The binder covers a stretch of beta strands on a DUF3558 domain-containing protein from Nocardia, together with the loops around them and the edge of a helix. This surface mixes aromatic and aliphatic side chains with charged ones. The binder is a 117-residue nanobody, and both chains are numbered sequentially, without an antibody numbering scheme.

Target: MAVLGAMSLVAGCGTDSAGKATPSTSTDTSTATAALWDPCTAIPDSVLLKVGVDPATEKSGVGGIEEPGFKICSWNNDDFSIGIFSTNHSVDEFENKPDNTQLRDVSVAGRSAVEHRLASDRFDEVCGLIVPADQGAVQILLRNRSSSKNVVAPCDRVATVGSQVVPTFPE

Starting binder: QVQLAESGGGLVQPGGSLRLSCSASGGISSFLYFGWYRQAPGKQRELVASILGLFFETTNYADSVKGRFTISRDNVEKRVYLEMNNLKPEDTAVYYCNADDGFDDYWGQGTQVTVSS

Modelled complex:
Amino acid sequence: MAVLGAMSLVAGCGTDSAGKATPSTSTDTSTATAALWDPCTAIPDSVLLKVGVDPATEKSGVGGIEEPGFKICSWNNDDFSIGIFSTNHSVDEFENKPDNTQLRDVSVAGRSAVEHRLASDRFDEVCGLIVPADQGAVQILLRNRSSSKNVVAPCDRVATVGSQVVPTFPE
Amino acid sequence: QVQLAESGGGLVQPGGSLRLSCSASGGISSFLYFGWYRQAPGKQRELVASILGLFFETTNYADSVKGRFTISRDNVEKRVYLEMNNLKPEDTAVYYCNADDGFDDYWGQGTQVTVSS
Repeated sequence: MAVLGAMSLVAGCGTDSAGKATPSTSTDTSTATAALWDPCTAIPDSVLLKVGVDPATEKSGVGGIEEPGFKICSWNNDDFSIGIFSTNHSVDEFENKPDNTQLRDVSVAGRSAVEHRLASDRFDEVCGLIVPADQGAVQILLRNRSSSKNVVAPCDRVATVGSQVVPTFPE
Repeated sequence: QVQLAESGGGLVQPGGSLRLSCSASGGISSFLYFGWYRQAPGKQRELVASILGLFFETTNYADSVKGRFTISRDNVEKRVYLEMNNLKPEDTAVYYCNADDGFDDYWGQGTQVTVSS
């Protein structure tokens, strides 16, 4: 009785006022997703500016939709875009995706990570880093803009970006 | 750079069928999201159908098209389709393909669908 009232206060206005919140089929997935580290709120603008992306270009999710098991945020500038994918999926699951190729163990900001390319990347513009976390993993995807005259190999650029953003990642 | 191109629109009688196709060129071909949207004259653009995620693919449909329209994709041909069956005059609109690769959002130029006797 009193404990449920305290838990309802933690859940805030989104919880039913008098009754117990009954999880729907999507509530287990929604609860797990809600508990994920959120790159849109957790990465300070000062880090984004240091990376060189424009915080005003922040976009939450993909296609205006939150994918279950992911919190996704992206930013860009005139030269490249980055997407940060916080997820309860494991590094192994990312390594088993057919499109993730050229897997290489690396270290970024003192943390273990897996660097990868995309098989579908016909113009060699994309490189990713997958960093294990207690909740699952955090992935950085970086894509060079083909129109940019500031030419840097995507895996070199993602390593530089990673050195700045990975310290903000959860354990 | 990524470019989206729609095809397959046209004039069809009520009860008829059309298959819209959207192709993506340039950049990477792995998209996390594909959507079909439509805009009728004097109306706001609305979502018709979408595919989200490469891990666990989830489809979504507007209530007005459920059971009549089917979104699908062909990863080999790098295409997304909208199969439209039992078409009604209220389905008349310009249909747009939309894609999101986790970085940026892309739109096609649109294809006209007209359902009329």

Every structure and outcome here comes from computational prediction of the interface, not from measurement. Each mutant is built on and compared with the reference, the best design so far, which begins as the starting binder.

With Leu54 to His in CDR2, the binder is predicted to far outperform the reference. Leucine only grazes the target's Lys97, whereas histidine lies against target Phe70, Phe85 and Glu67 and hydrogen-bonds to Glu67 and Gln139. The pose shifts, and the backbone of binder residues 55 and 56 also bonds to Glu67. A polar ring plausibly suits this mixed patch, though the new pose may share the credit. This mutant becomes the reference.

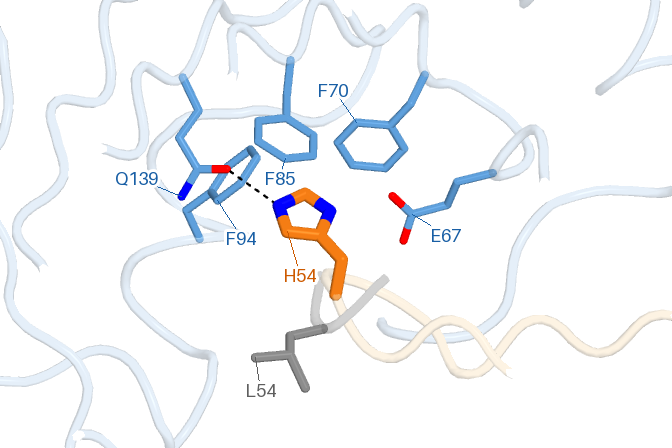
Leu54 to His near target Glu67, Phe70, Phe85 and Gln139, with the old binder laid onto the new pose (old side chain gray, new orange, target blue). Only one of the repeated predictions is pictured each time, with dashes for its possible hydrogen bonds; some don't hold up in repeat predictions, and the text doesn't count them.

Judged against the reference, Ser30 to Thr, His54 to Asn and Gly102 to Asn together confer diminished predicted binding. Thr30 adds a hydrogen bond to target Arg143, and Asn102 gains one to target Ser81. However, the pose moves and Asn54 keeps almost none of histidine's contacts. That loss is a likely cause, but it is not isolated.

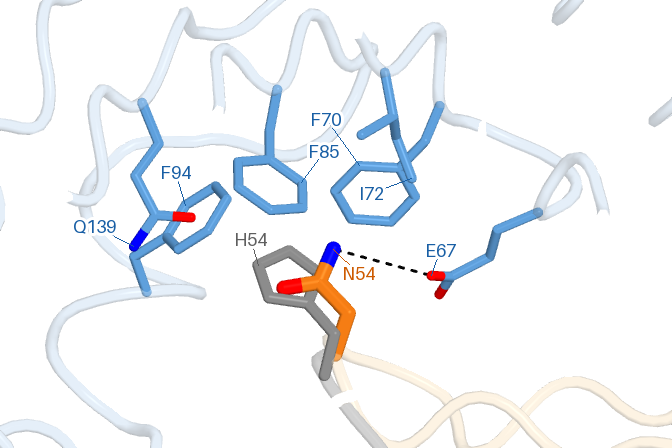
His54 to Asn, with target Glu67, Phe70, Phe85 and Gln139.

The modelled grip of the variant with Gly53 to Asp and Phe55 to Val tightens. Gly53 has no steady partner, while aspartate forms a salt bridge with target Lys97. The smaller Val55 gives up packing against target His89 and Lys97 but retains Phe70, Glu93 and Phe94. The charge pair may outweigh the lost bulk, although neither change is tested alone. Both enter the reference.

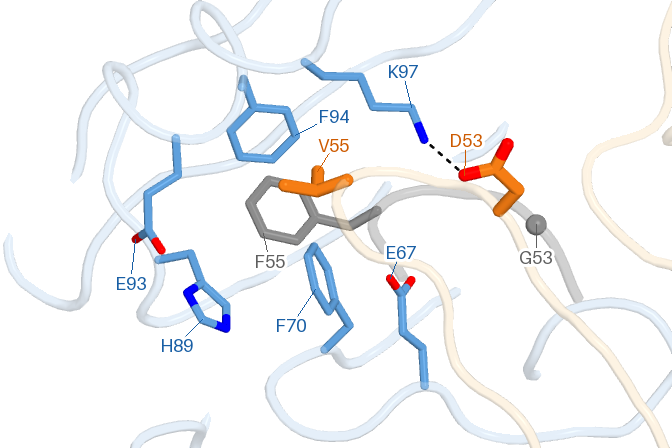
Gly53 to Asp and Phe55 to Val, with target Phe70, Glu93, Phe94 and Lys97.

With Tyr33 to Phe and Phe56 to Asp in place, the binder is expected to underperform the reference. Phe33 in CDR1 keeps tyrosine's contacts with target Val62, Gly63 and Ile65. Asp56 replaces a ring resting on target His89 and Glu93 with a negative charge close to that glutamate. The pose shifts and the binder's Asp53 loses its salt bridge. Repulsion may contribute in this setting.

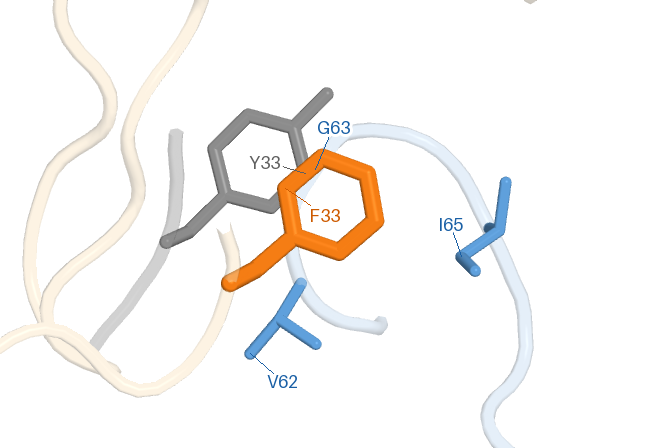
Tyr33 to Phe, with target Val62, Gly63 and Ile65.

Ser29 to Glu in CDR1 confers weaker predicted binding than the reference. Serine nestles against target Arg122 and Phe123 and hydrogen-bonds to the backbone of Arg122. Glutamate contacts only target Ser120, so the longer side chain seems to forfeit a close fit without finding a charged partner.

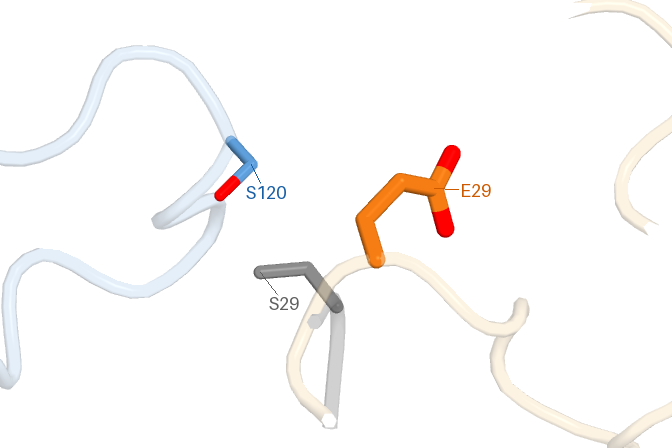
Ser29 to Glu beside target Ser120, with the old binder laid onto the new pose.

With Phe56 to Asp alone, the computed grip loosens. Packing against target His89 and Glu93 again gives way to like charges side by side, and the binder's Ser29 and Ser30 lose contacts too. This change is thus enough to do harm on this reference, perhaps because aspartate ends up so near Glu93.

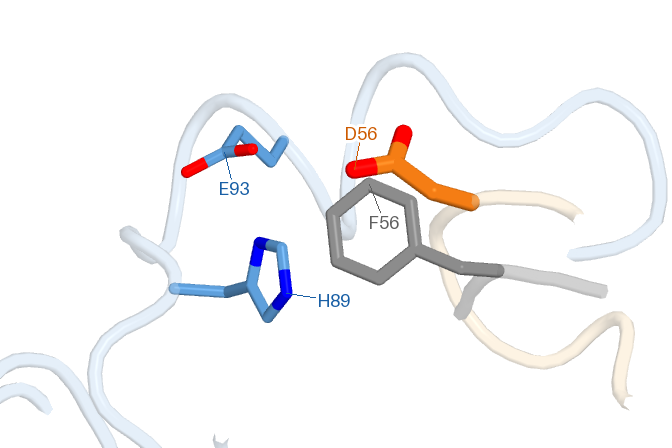
Phe56 to Asp, with target His89 and Glu93.

Carrying Tyr33 to Phe and Asp105 to Asn, the binder is predicted to fall far short of the reference. Phe33 keeps the same partners, and Asn105 in CDR3 merely brushes target Gly63, where aspartate has no stable contact. The binder's Ser29 and His54 lose some packing, but the contacts do not explain so large a drop.

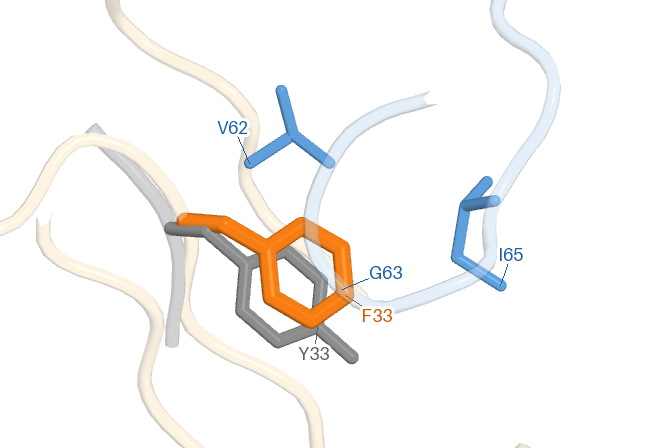
Tyr33 to Phe beside target Val62, Gly63 and Ile65.

Against the reference, Ile28 to Ala with Ser30 to Arg reduces predicted binding. Position 28 hardly meets the target either way. Ser30 hydrogen-bonds to target Arg143, whereas Arg30 bonds to target Ser120 and brings its positive charge near Arg143. Trading a hydrogen bond to that arginine for repulsion is a plausible cost.

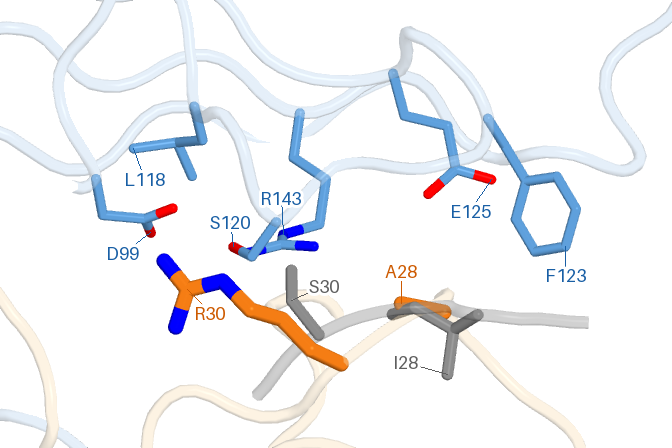
Ile28 to Ala and Ser30 to Arg, with target Ser120, Phe123 and Arg143.

The predicted hold of the mutant with Ser30 to Gly, Tyr33 to Phe and Leu52 to Phe tightens. Gly30 gives up the bond to target Arg143, and the pose shifts. Phe33 adds target Glu67 to its partners, while Phe52 in CDR2 keeps leucine's contacts with target Val62 and Glu67 and also reaches Phe70 and Ile72. Broader hydrophobic packing may explain the gain, which belongs to the three changes jointly. This is the new reference.

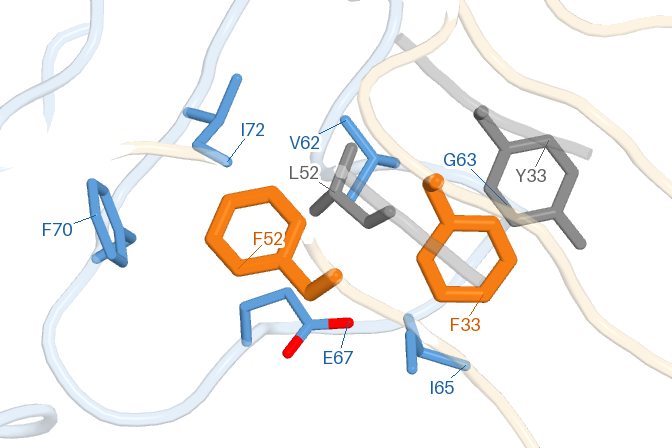
Tyr33 to Phe and Leu52 to Phe, with target Val62, Ile65, Phe70 and Ile72.

With Ser29 to Glu on this new background, the binder roughly matches the reference in the predictions. Serine now only skims target Ser120, and glutamate forms a salt bridge with target Arg122. There seems to be less to lose than before, and the bridge may be too exposed to solvent to add much. The reference stays.

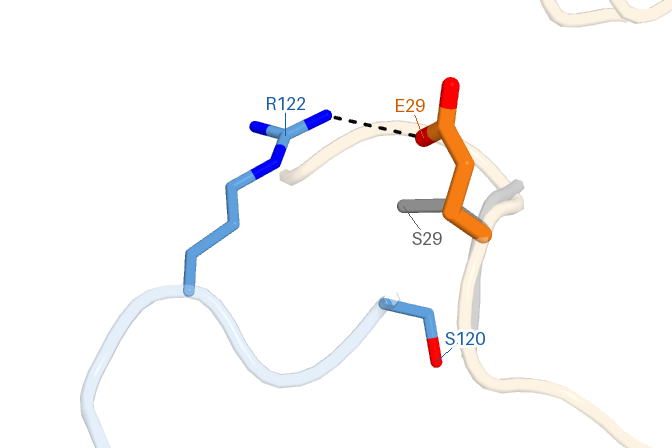
Ser29 to Glu, with target Ser120 and Arg122.

Judged against this reference, Phe56 to Asp confers essentially no change in expected binding. The ring's packing on target His89 and Glu93 disappears, but aspartate now just grazes His89, with no close approach to Glu93. This suggests that the earlier penalty owes more to charge placement than to losing the ring. The change is not kept.

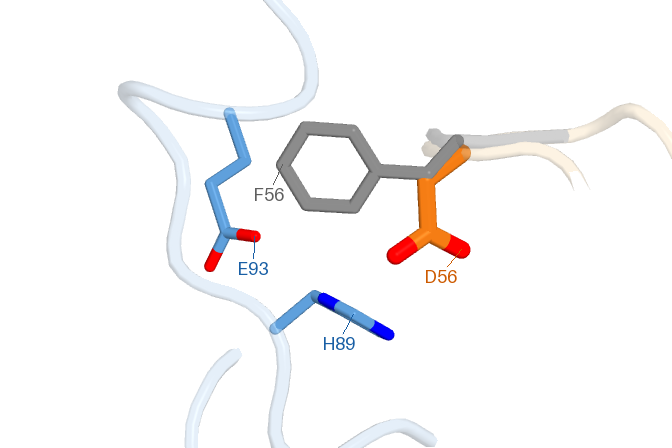
Phe56 to Asp beside target His89 and Glu93.

The modelled grip of the variant with Ser29 to Thr, Phe56 to His and Gly102 to Gln loosens. Thr29 and Gln102 turn glancing contacts into packing on target Ser120 and Phe85, respectively. His56 swaps ring packing for a hydrogen bond to target Glu93, and the binder's Phe33 loses target Glu67. These contacts offer no clear explanation.

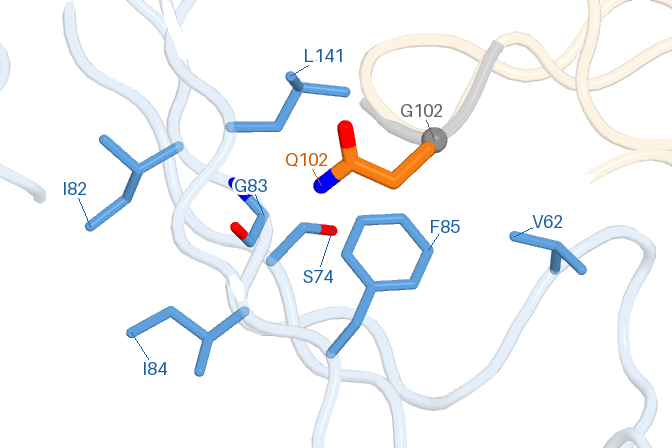
Gly102 to Gln, with target Val62, Ser74, Gly83 and Phe85.

With His54 to Leu, Phe56 to Gly and Glu57 to Pro, the binder is predicted to perform about as well as the reference. Leu54 loses the hydrogen bond to target Gln139 but, unlike the starting leucine, packs against target Phe70, Phe85 and Phe94 as histidine does. Gly56 drops the ring's contacts, and position 57 has no steady partner either way. In this pose, filling the aromatic patch apparently matters more than histidine's polarity. The reference is unchanged.

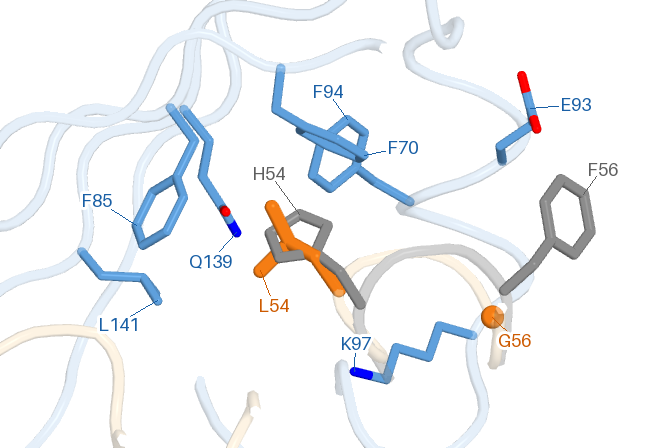
His54 to Leu and Phe56 to Gly, with target Phe70, Phe85, Phe94 and Gln139.

Relative to the reference, Asp100 to Glu in CDR3 confers greatly diminished predicted binding. Both acids pair with target Lys59, rest on Val62 and hydrogen-bond to the backbone of Gly63, so their partners do not explain the drop. The extra methylene may strain the fit, since the binder's Gly26 and Phe33 each lose a contact.

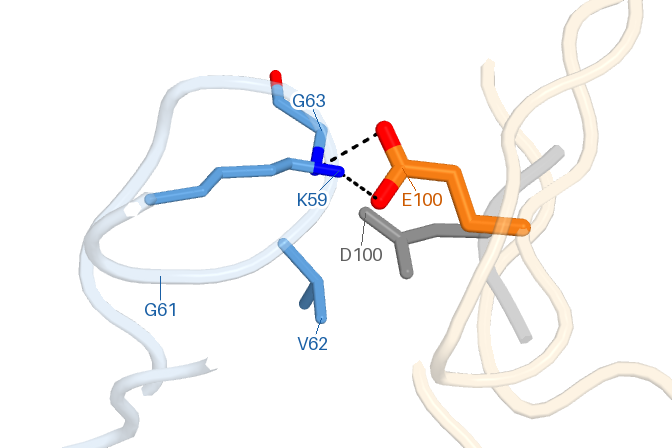
Asp100 to Glu, with target Lys59, Val62 and Gly63.

With Leu32 to Ile in CDR1, the expected grip tightens. Both side chains lie against target Phe85, and two backbone hydrogen bonds vanish elsewhere, so the contacts leave the gain unexplained. Isoleucine's branching may seat the loop more favorably. The change is kept.

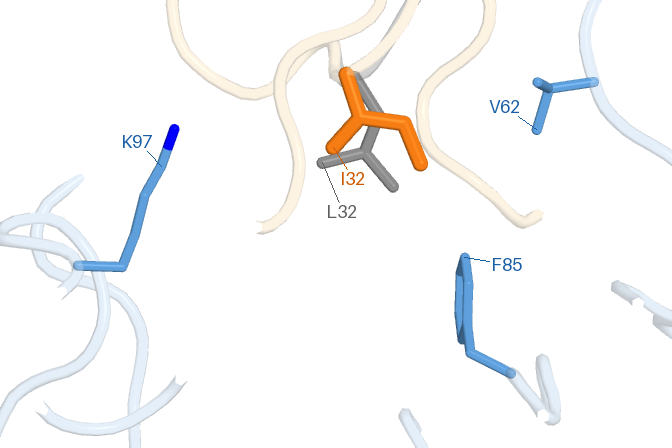
Leu32 to Ile, with target Val62, Phe85 and Lys97.

That mutant is the best design overall, with a confidently modelled interface and far better predicted binding than the start. It carries the new residues Gly30, Ile32, Phe33, Phe52, Asp53, His54 and Val55.

Final binder: QVQLAESGGGLVQPGGSLRLSCSASGGISGFIFFGWYRQAPGKQRELVASIFDHVFETTNYADSVKGRFTISRDNVEKRVYLEMNNLKPEDTAVYYCNADDGFDDYWGQGTQVTVSS

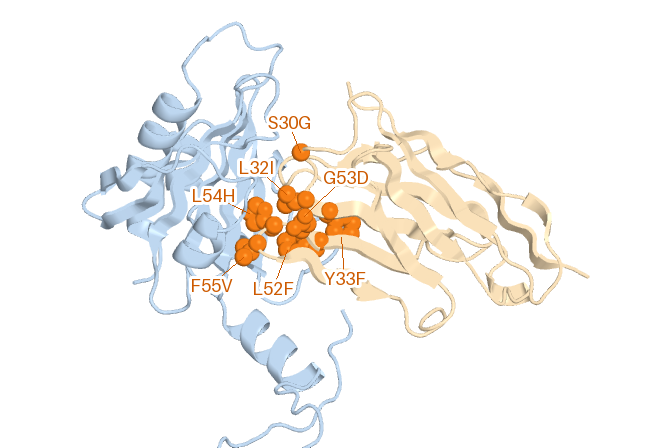
The whole final complex, with the target pale blue, the binder pale orange and side chains that differ from the start as orange spheres.

The predictions favor a binder that covers the target's hydrophobic patches and pairs acids with the basic residues around them. On the binder, that means isoleucine at 32 against target Phe85, aromatic rings at 33 and 52 over target Val62, Ile65, Phe70 and Ile72, and a hydrophobic side chain at 55. Position 54 needs to fill the patch of target Phe70, Phe85 and Phe94, as histidine does and leucine can in the later pose. Binder Asp53 pairs with target Lys97, and position 100 favors the shorter acid, aspartate, beside target Lys59. Binder Phe103, on target Ile82, Leu141 and Leu142, and binder Asp101 and Asp104, paired with target Arg143, also carry the interface, though none is varied.

The predictions disfavor glutamate at binder position 100 and an acid close to target Glu93. Less certainly, because these come with other changes, they argue against a positive charge near target Arg143, asparagine at binder positions 54 or 105, and a larger side chain in place of binder Gly102.